Q: The target is a DUF2255 family protein from Actinomycetes, possibly a single domain of it: MKELAEQSEIVMWVRRAGGPWTGRPIWVVVTGGEAYVRAAFGARSAWYRVVRGGAQAAIQVGGEVFPARLEAVGDPELIDRVSGCYRAKYALSWPGPVESIVAPEIAVTTMRLRVETSSQAETASQVEIPELPA

The starting binder is a nanobody: QVQLVESGGGLVQPGGSLRLSCAASGFTLSDYFVSWVRQAPGEGFEWVSSINGIDRVFDGDSAKGRFTTSRDDAKNTLYLQMSNLQPEDTGVYYCATHDADGSPTRPQSWGQGTQVTVSS

A model of the two together, with the target as the first chain:
Amino acid sequence: MKELAEQSEIVMWVRRAGGPWTGRPIWVVVTGGEAYVRAAFGARSAWYRVVRGGAQAAIQVGGEVFPARLEAVGDPELIDRVSGCYRAKYALSWPGPVESIVAPEIAVTTMRLRVETSSQAETASQVEIPELPA
Amino acid sequence: QVQLVESGGGLVQPGGSLRLSCAASGFTLSDYFVSWVRQAPGEGFEWVSSINGIDRVFDGDSAKGRFTTSRDDAKNTLYLQMSNLQPEDTGVYYCATHDADGSPTRPQSWGQGTQVTVSS
Repeated sequence: MKELAEQSEIVMWVRRAGGPWTGRPIWVVVTGGEAYVRAAFGARSAWYRVVRGGAQAAIQVGGEVFPARLEAVGDPELIDRVSGCYRAKYALSWPGPVESIVAPEIAVTTMRLRVETSSQAETASQVEIPELPA
Repeated sequence: QVQLVESGGGLVQPGGSLRLSCAASGFTLSDYFVSWVRQAPGEGFEWVSSINGIDRVFDGDSAKGRFTTSRDDAKNTLYLQMSNLQPEDTGVYYCATHDADGSPTRPQSWGQGTQVTVSS
């Protein structure tokens, strides 16, 4: 959790069952001990559609890859808190369209990102995740 | 393969207008979060504006009220209509793409830039 809060961006990998992994850089925020992400293209984002259709996920942080789960967030108060966290973390980022990710049509795409534990990893031991680029 | 080519720059007097173009090839521009960025001589980069894949435009402070960003999907081209130009708008203007699917992090692809000079 602390590492996610400190990283400017992470790489998020997703795939449909039996399909290829696809990765993209993504902003992440942490509040209340939980991590959150949003789809910058809203419902048109490819990763967002893949995840909503039932998909495997993983995150890449500092050169390490961890299995992960994504859960939709429907609570408007939590969604607003997450928007505030985006502004606090990325307000000074260049190039600076943090306002694009807090726009109302994007805010509703908020998903909770959960890194899988060792016990969950036993059931996911058959997951093959792409090697990091050299 | 993936290319962005800016054009339409030039020398203009204060108060004048220019329209910049950014033609994309090798990819579909509307699949990306795309930005106009400028750099004045001896300065860092300044974000001017952006457009996302659902046609929403985000303007930086320098663009509000003076510049209009648009995209022509049939021509796969991004435009920046600039009006009431002032000497502080002098610089090289670039278009740049962010990741096609992720968050709007640092731009990944840049054009060569087009020079805008506002001078008496």

Where do they meet?

A: The site spans the target's strand at Arg24 to Ile26, loop residues including Glu9, Trp27, Ala40 to Ser45 and Trp94, and helical stretches at Ala46 to Trp47 and between Pro95 and Ile106. Numbering is sequential along each chain, not an antibody scheme. Nothing here is measured: structures and effects on binding are all predictions.

Q: What happens on changing the binder's aspartate 101 to threonine?

A: It ranks far lower than the start. In CDR3, the aspartate forms a salt bridge with the target's Arg24 and hydrogen-bonds to the backbone of its Ala46 and Trp47. Threonine leaves no reliable binding arrangement, probably because those partners suit a negative charge.

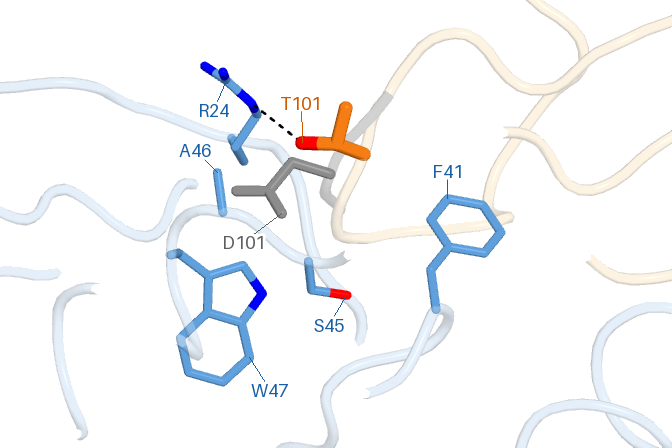
Aspartate 101 to threonine, with the old side chain gray, the new one orange, and target residues including Arg24, Ala46 and Trp47 blue. Each close-up shows one of several predicted models, with close polar atoms joined by dashes; the text goes by what most predictions agree on, which may be fewer bonds.

Q: And threonine 105 to asparagine, also in CDR3?

A: That scores far below the start. Threonine rests against the target's Glu9, Pro25 and Trp27; with asparagine, the binder's placement becomes uncertain. The branched shape and methyl group may matter here.

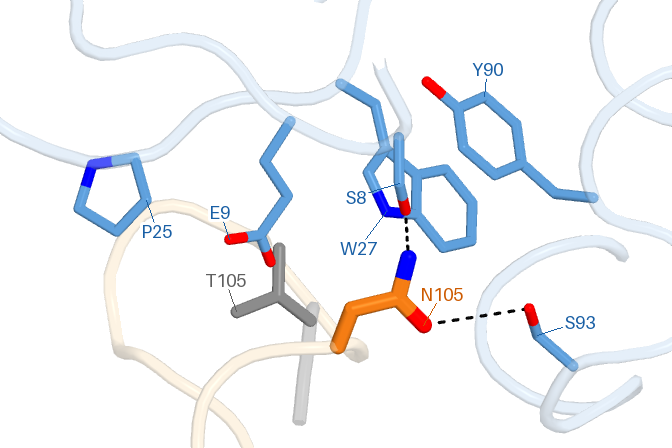
Threonine 105 to asparagine, beside the target's Glu9, Pro25 and Trp27.

Q: What about its neighbor, arginine 106 to glutamine?

A: The design ranks much lower, and its position on the target is unresolved. Arginine only grazes the target's Trp94 and Pro95, so the contacts don't explain this.

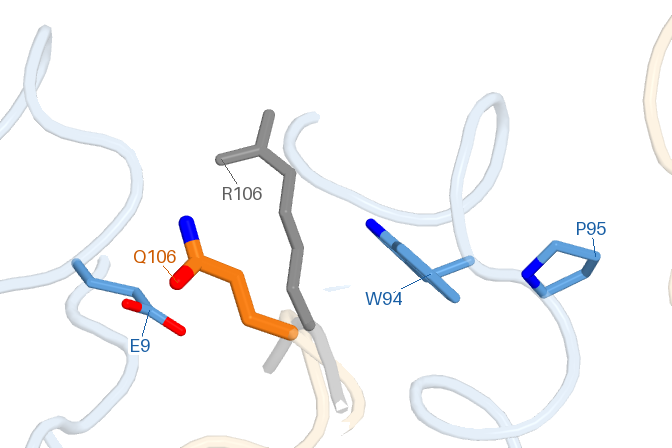
Arginine 106 to glutamine, near the target's Glu9, Trp94 and Pro95.

Q: In CDR2, isoleucine 54 to tyrosine?

A: It scores above the start and becomes the best design so far. Isoleucine scarcely reaches the target's Arg44 and Glu105. Tyrosine lies against the target's Gly42 and Glu105 and hydrogen-bonds to its Ala43 backbone, suggesting that a long ring with a polar tip suits this loop. The binder's Asn52 also gains a hydrogen bond to that glutamate.

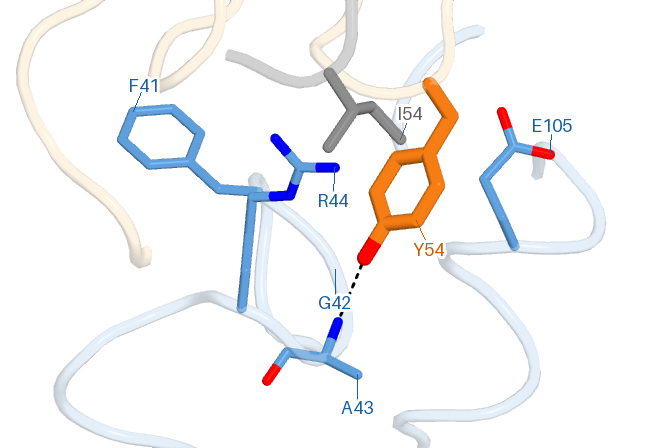
Isoleucine 54 to tyrosine, with the target's Gly42, Ala43, Arg44 and Glu105.

Q: How about phenylalanine 58 to tryptophan, serine 103 to phenylalanine and threonine 105 to isoleucine together?

A: They rank far lower than the best design so far, with no dependable complex. The binder's Phe58 sits against the target's Glu99, Ser100 and Ala103, while the serine and threonine both hydrogen-bond to the target's Glu9. Lost hydroxyls or added bulk could be responsible, but the edits can't be separated.

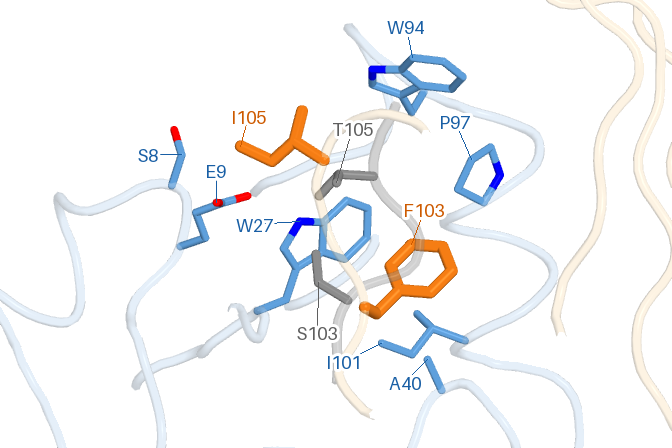
Serine 103 to phenylalanine and threonine 105 to isoleucine, near the target's Glu9 and Trp27.

Q: Tyrosine 32 to phenylalanine, glycine 53 to proline and tyrosine 54 to asparagine?

A: This step scores below the best design so far. The ring at CDR1 position 32 keeps little contact with the target's Phe41, which the new proline touches. Asparagine hydrogen-bonds to the target's Arg44 but gives up tyrosine's contacts, and the binder's Asn52 loses its bond. No single edit can be blamed.

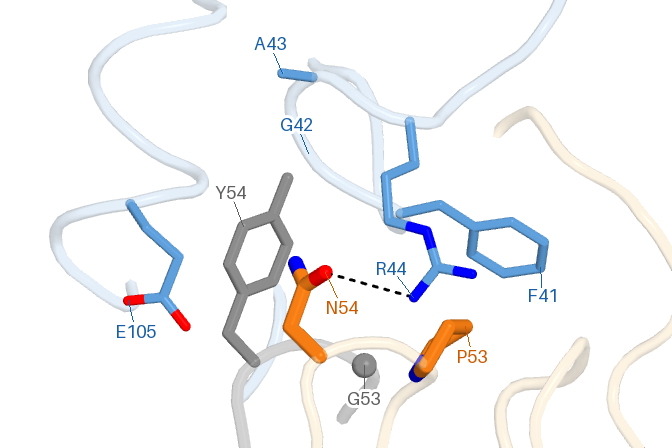
Tyrosine 54 to asparagine and glycine 53 to proline, beside the target's Phe41 to Arg44 and Glu105.

Q: And serine 103 to arginine alone?

A: It ranks lower. Arginine makes a salt bridge with the target's Glu9, but serine's backbone hydrogen bond to the target's Pro25 disappears, as does the bridge from the binder's Asp101 to the target's Arg24. The longer side chain seems to disturb CDR3's fit.

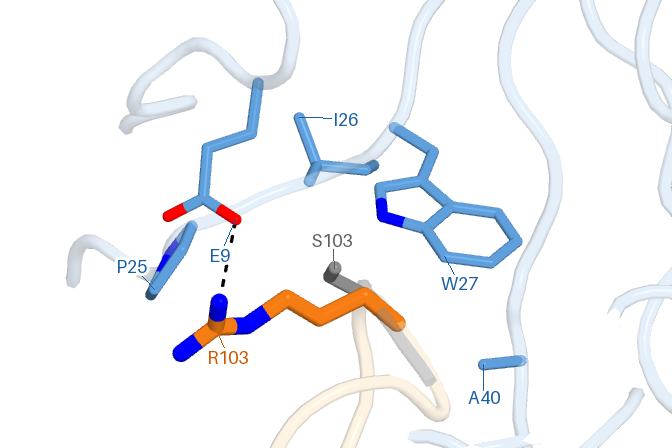
Serine 103 to arginine, with the target's Glu9, Pro25, Ile26 and Trp27.

Q: What of arginine 56 to asparagine, aspartate 101 to asparagine and serine 103 to leucine?

A: The combination scores far below the best design so far and has no trustworthy placement. It removes the charges that pair with the target's Glu105 and Arg24, plus the hydroxyl bonded to its Glu9. Any of these losses could contribute.

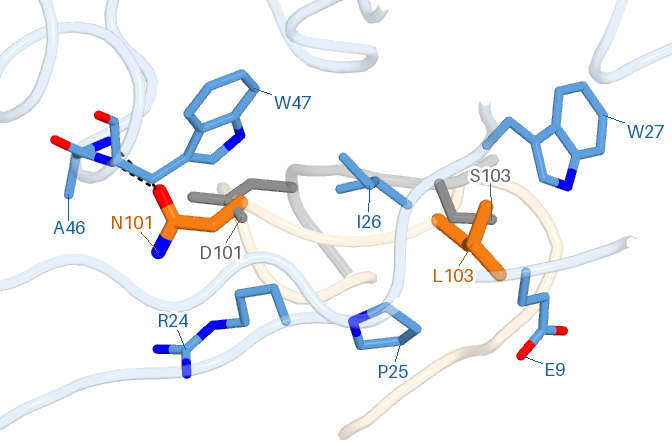
Aspartate 101 to asparagine and serine 103 to leucine, near the target's Glu9, Arg24 and Trp47.

Q: Back in CDR2, phenylalanine 58 to arginine?

A: Its rank is much lower, and no convincing complex emerges. Although the target's Glu99 offers an opposite charge, a flexible arginine apparently can't replace a flat ring against that helix.

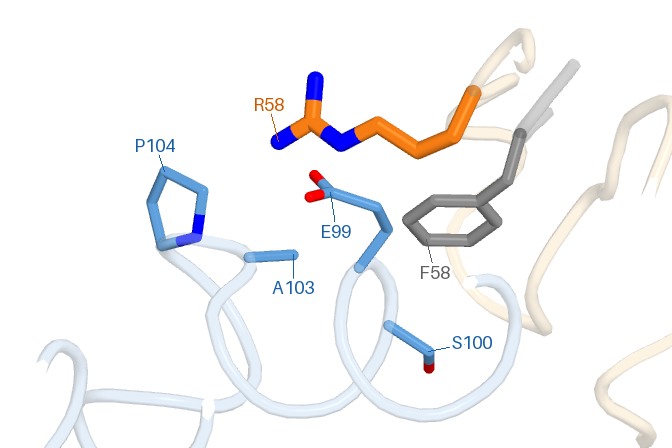
Phenylalanine 58 to arginine, beside the target's Glu99, Ser100 and Ala103.

Q: Aspartate 101 to histidine?

A: This scores far below the best design so far. Histidine touches the target's Arg24 but loses the salt bridge and the backbone bonds to its Ala46 and Trp47. As with threonine, the missing carboxylate is a likely cause.

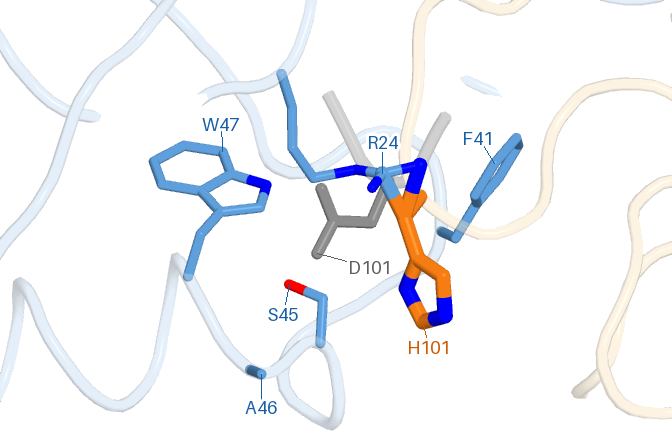
Aspartate 101 to histidine, with the target's Arg24, Ala46 and Trp47.

Q: Next door, alanine 100 to asparagine?

A: It ranks higher and is carried forward. Alanine simply rests on the target's Pro25, whereas asparagine hydrogen-bonds to that residue's backbone. This plausibly outweighs the packing lost between the binder's Thr105 and the target's Glu9.

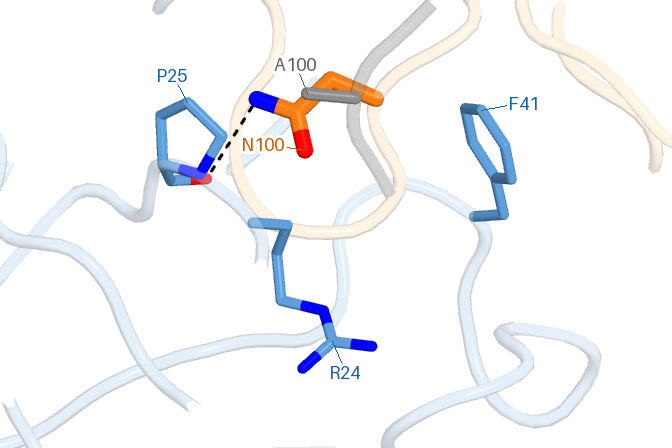
Alanine 100 to asparagine, near the target's Arg24, Pro25 and Phe41.

Q: Glycine 53 to alanine, histidine 98 to tryptophan and glycine 102 to arginine?

A: Together they score above the best design so far and replace it. Histidine only brushes the target's Phe41; tryptophan contacts its Phe41, Trp94 and Pro97, a hydrophobic patch suited to a broad ring. The binder's Asp31 gains a salt bridge with the target's Arg44. The glycines' backbone bonds to the target's Arg44 and Trp27 vanish, as does the bond just gained at binder Asn100, and the alanine and arginine make little contact. Tryptophan is a plausible contributor, but no step isolates it.

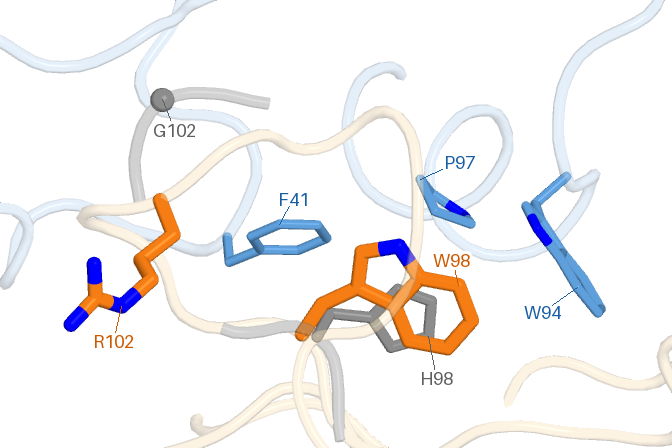
Glycine 102 to arginine and histidine 98 to tryptophan, with the old binder overlaid on the new pose and the target's Phe41, Trp94 and Pro97 shown.

Q: What about the binder's proline 104 to glutamine?

A: That ranks far lower. Proline nestles against the target's Trp27, Ala40 and Phe41. Glutamine keeps the latter two contacts and hydrogen-bonds to the tryptophan's backbone, but the binder's Asp101 loses a bond to the target's Ser45. Proline's rigidity may hold CDR3 in shape.

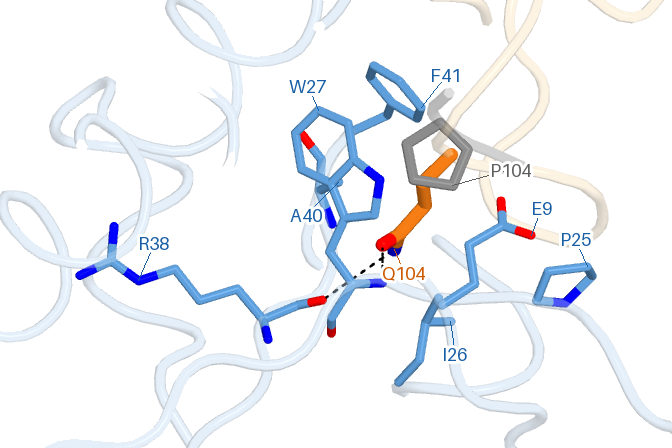
Proline 104 to glutamine, among the target's Ile26, Trp27, Ala40 and Phe41.

Q: And tyrosine 54 to arginine?

A: The score falls far below the best design so far. Arginine touches the target's Glu105 without forming a salt bridge, and loses tyrosine's contacts with the target's Gly42, Ala43 and Ile106. Length alone seems insufficient.

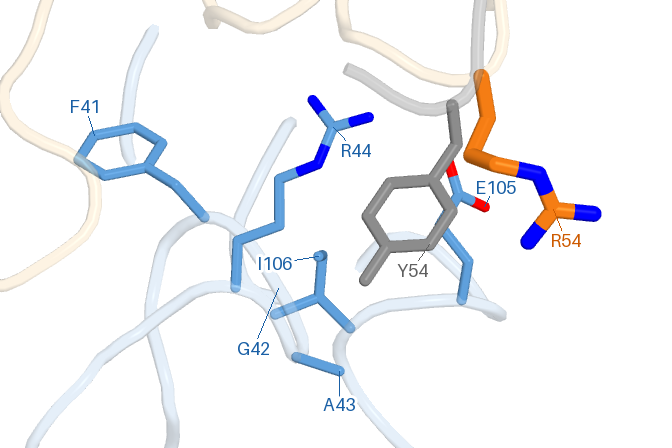
Tyrosine 54 to arginine, beside the target's Gly42, Ala43, Glu105 and Ile106.

Q: Aspartate 31 to leucine, tryptophan 98 to arginine and proline 107 to serine?

A: These rank much lower, leaving the binder's position unclear. They remove the charge facing the target's Arg44 and two rings lying against its Trp94; each edit's share is unknown.

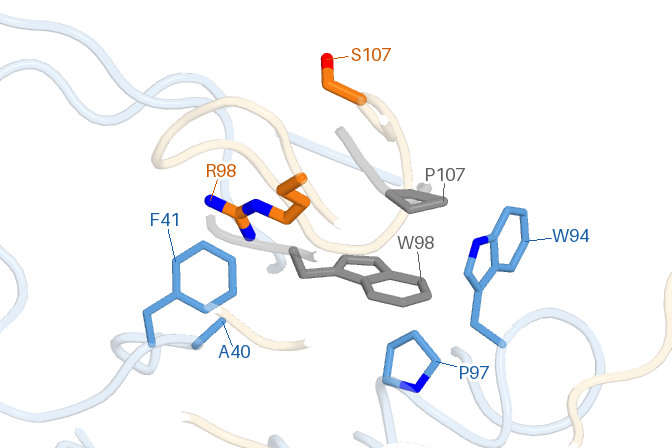
Tryptophan 98 to arginine and proline 107 to serine, near the target's Phe41, Trp94 and Pro97.

Q: Tyrosine 54 to isoleucine, arginine 102 to serine and proline 107 to aspartate?

A: This step scores far below the best design so far, without a reliable complex. It undoes the earlier tyrosine gain and swaps a ring on the target's Trp94 for a charge. Both seem likelier causes than losing arginine's faint contact with the target's Pro25.

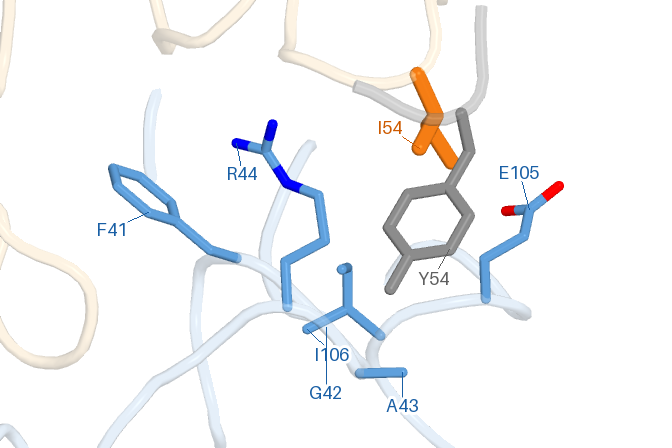
Tyrosine 54 to isoleucine, with the target's Gly42, Ala43, Glu105 and Ile106.

Q: Which design is best overall?

A: The one carrying Ala53, Tyr54, Trp98, Asn100 and Arg102, which ranks far higher than the start and has a confidently predicted interface: QVQLVESGGGLVQPGGSLRLSCAASGFTLSDYFVSWVRQAPGEGFEWVSSINAYDRVFDGDSAKGRFTTSRDDAKNTLYLQMSNLQPEDTGVYYCATWDNDRSPTRPQSWGQGTQVTVSS

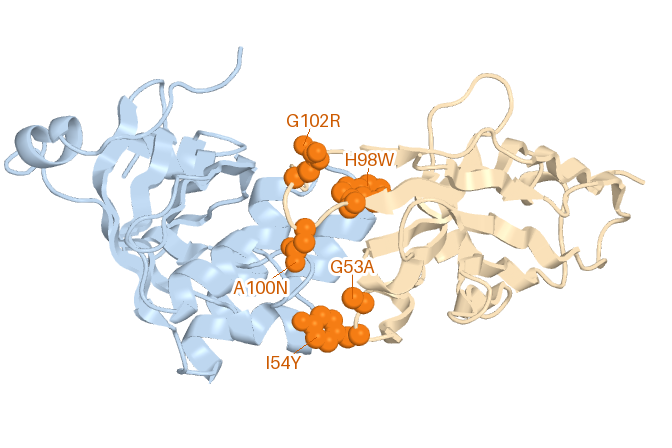
The final complex, with the target pale blue, the binder pale orange and side chains that differ from the start as orange spheres.

Q: What does this target want from a binder?

A: The predictions favor rings against the target's Phe41, Trp94 and Pro97 patch, supplied by the binder's Phe33, Trp98 and Pro107, with framework residues Val37, Phe45, Trp47 and Trp110 also covering that tryptophan. In CDR2 they favor Tyr54 and Phe58. The binder's Asp31 and Arg56 pair with the target's Arg44 and Glu105, though neither is edited alone.

In CDR3 they favor compact polar side chains at Asn100, Asp101, Ser103 and Thr105, along with a rigid Pro104. In the final complex, the aspartate bonds to the target's Ser45 and Ala46 backbone, and both hydroxyl-bearing residues bond to its Glu9. The binder's Arg106 is worth keeping, for unclear reasons.

The predictions argue against removing the charge at binder position 101, enlarging position 103, or trading the rings at 54 and 58 for arginine, even with a target glutamate nearby.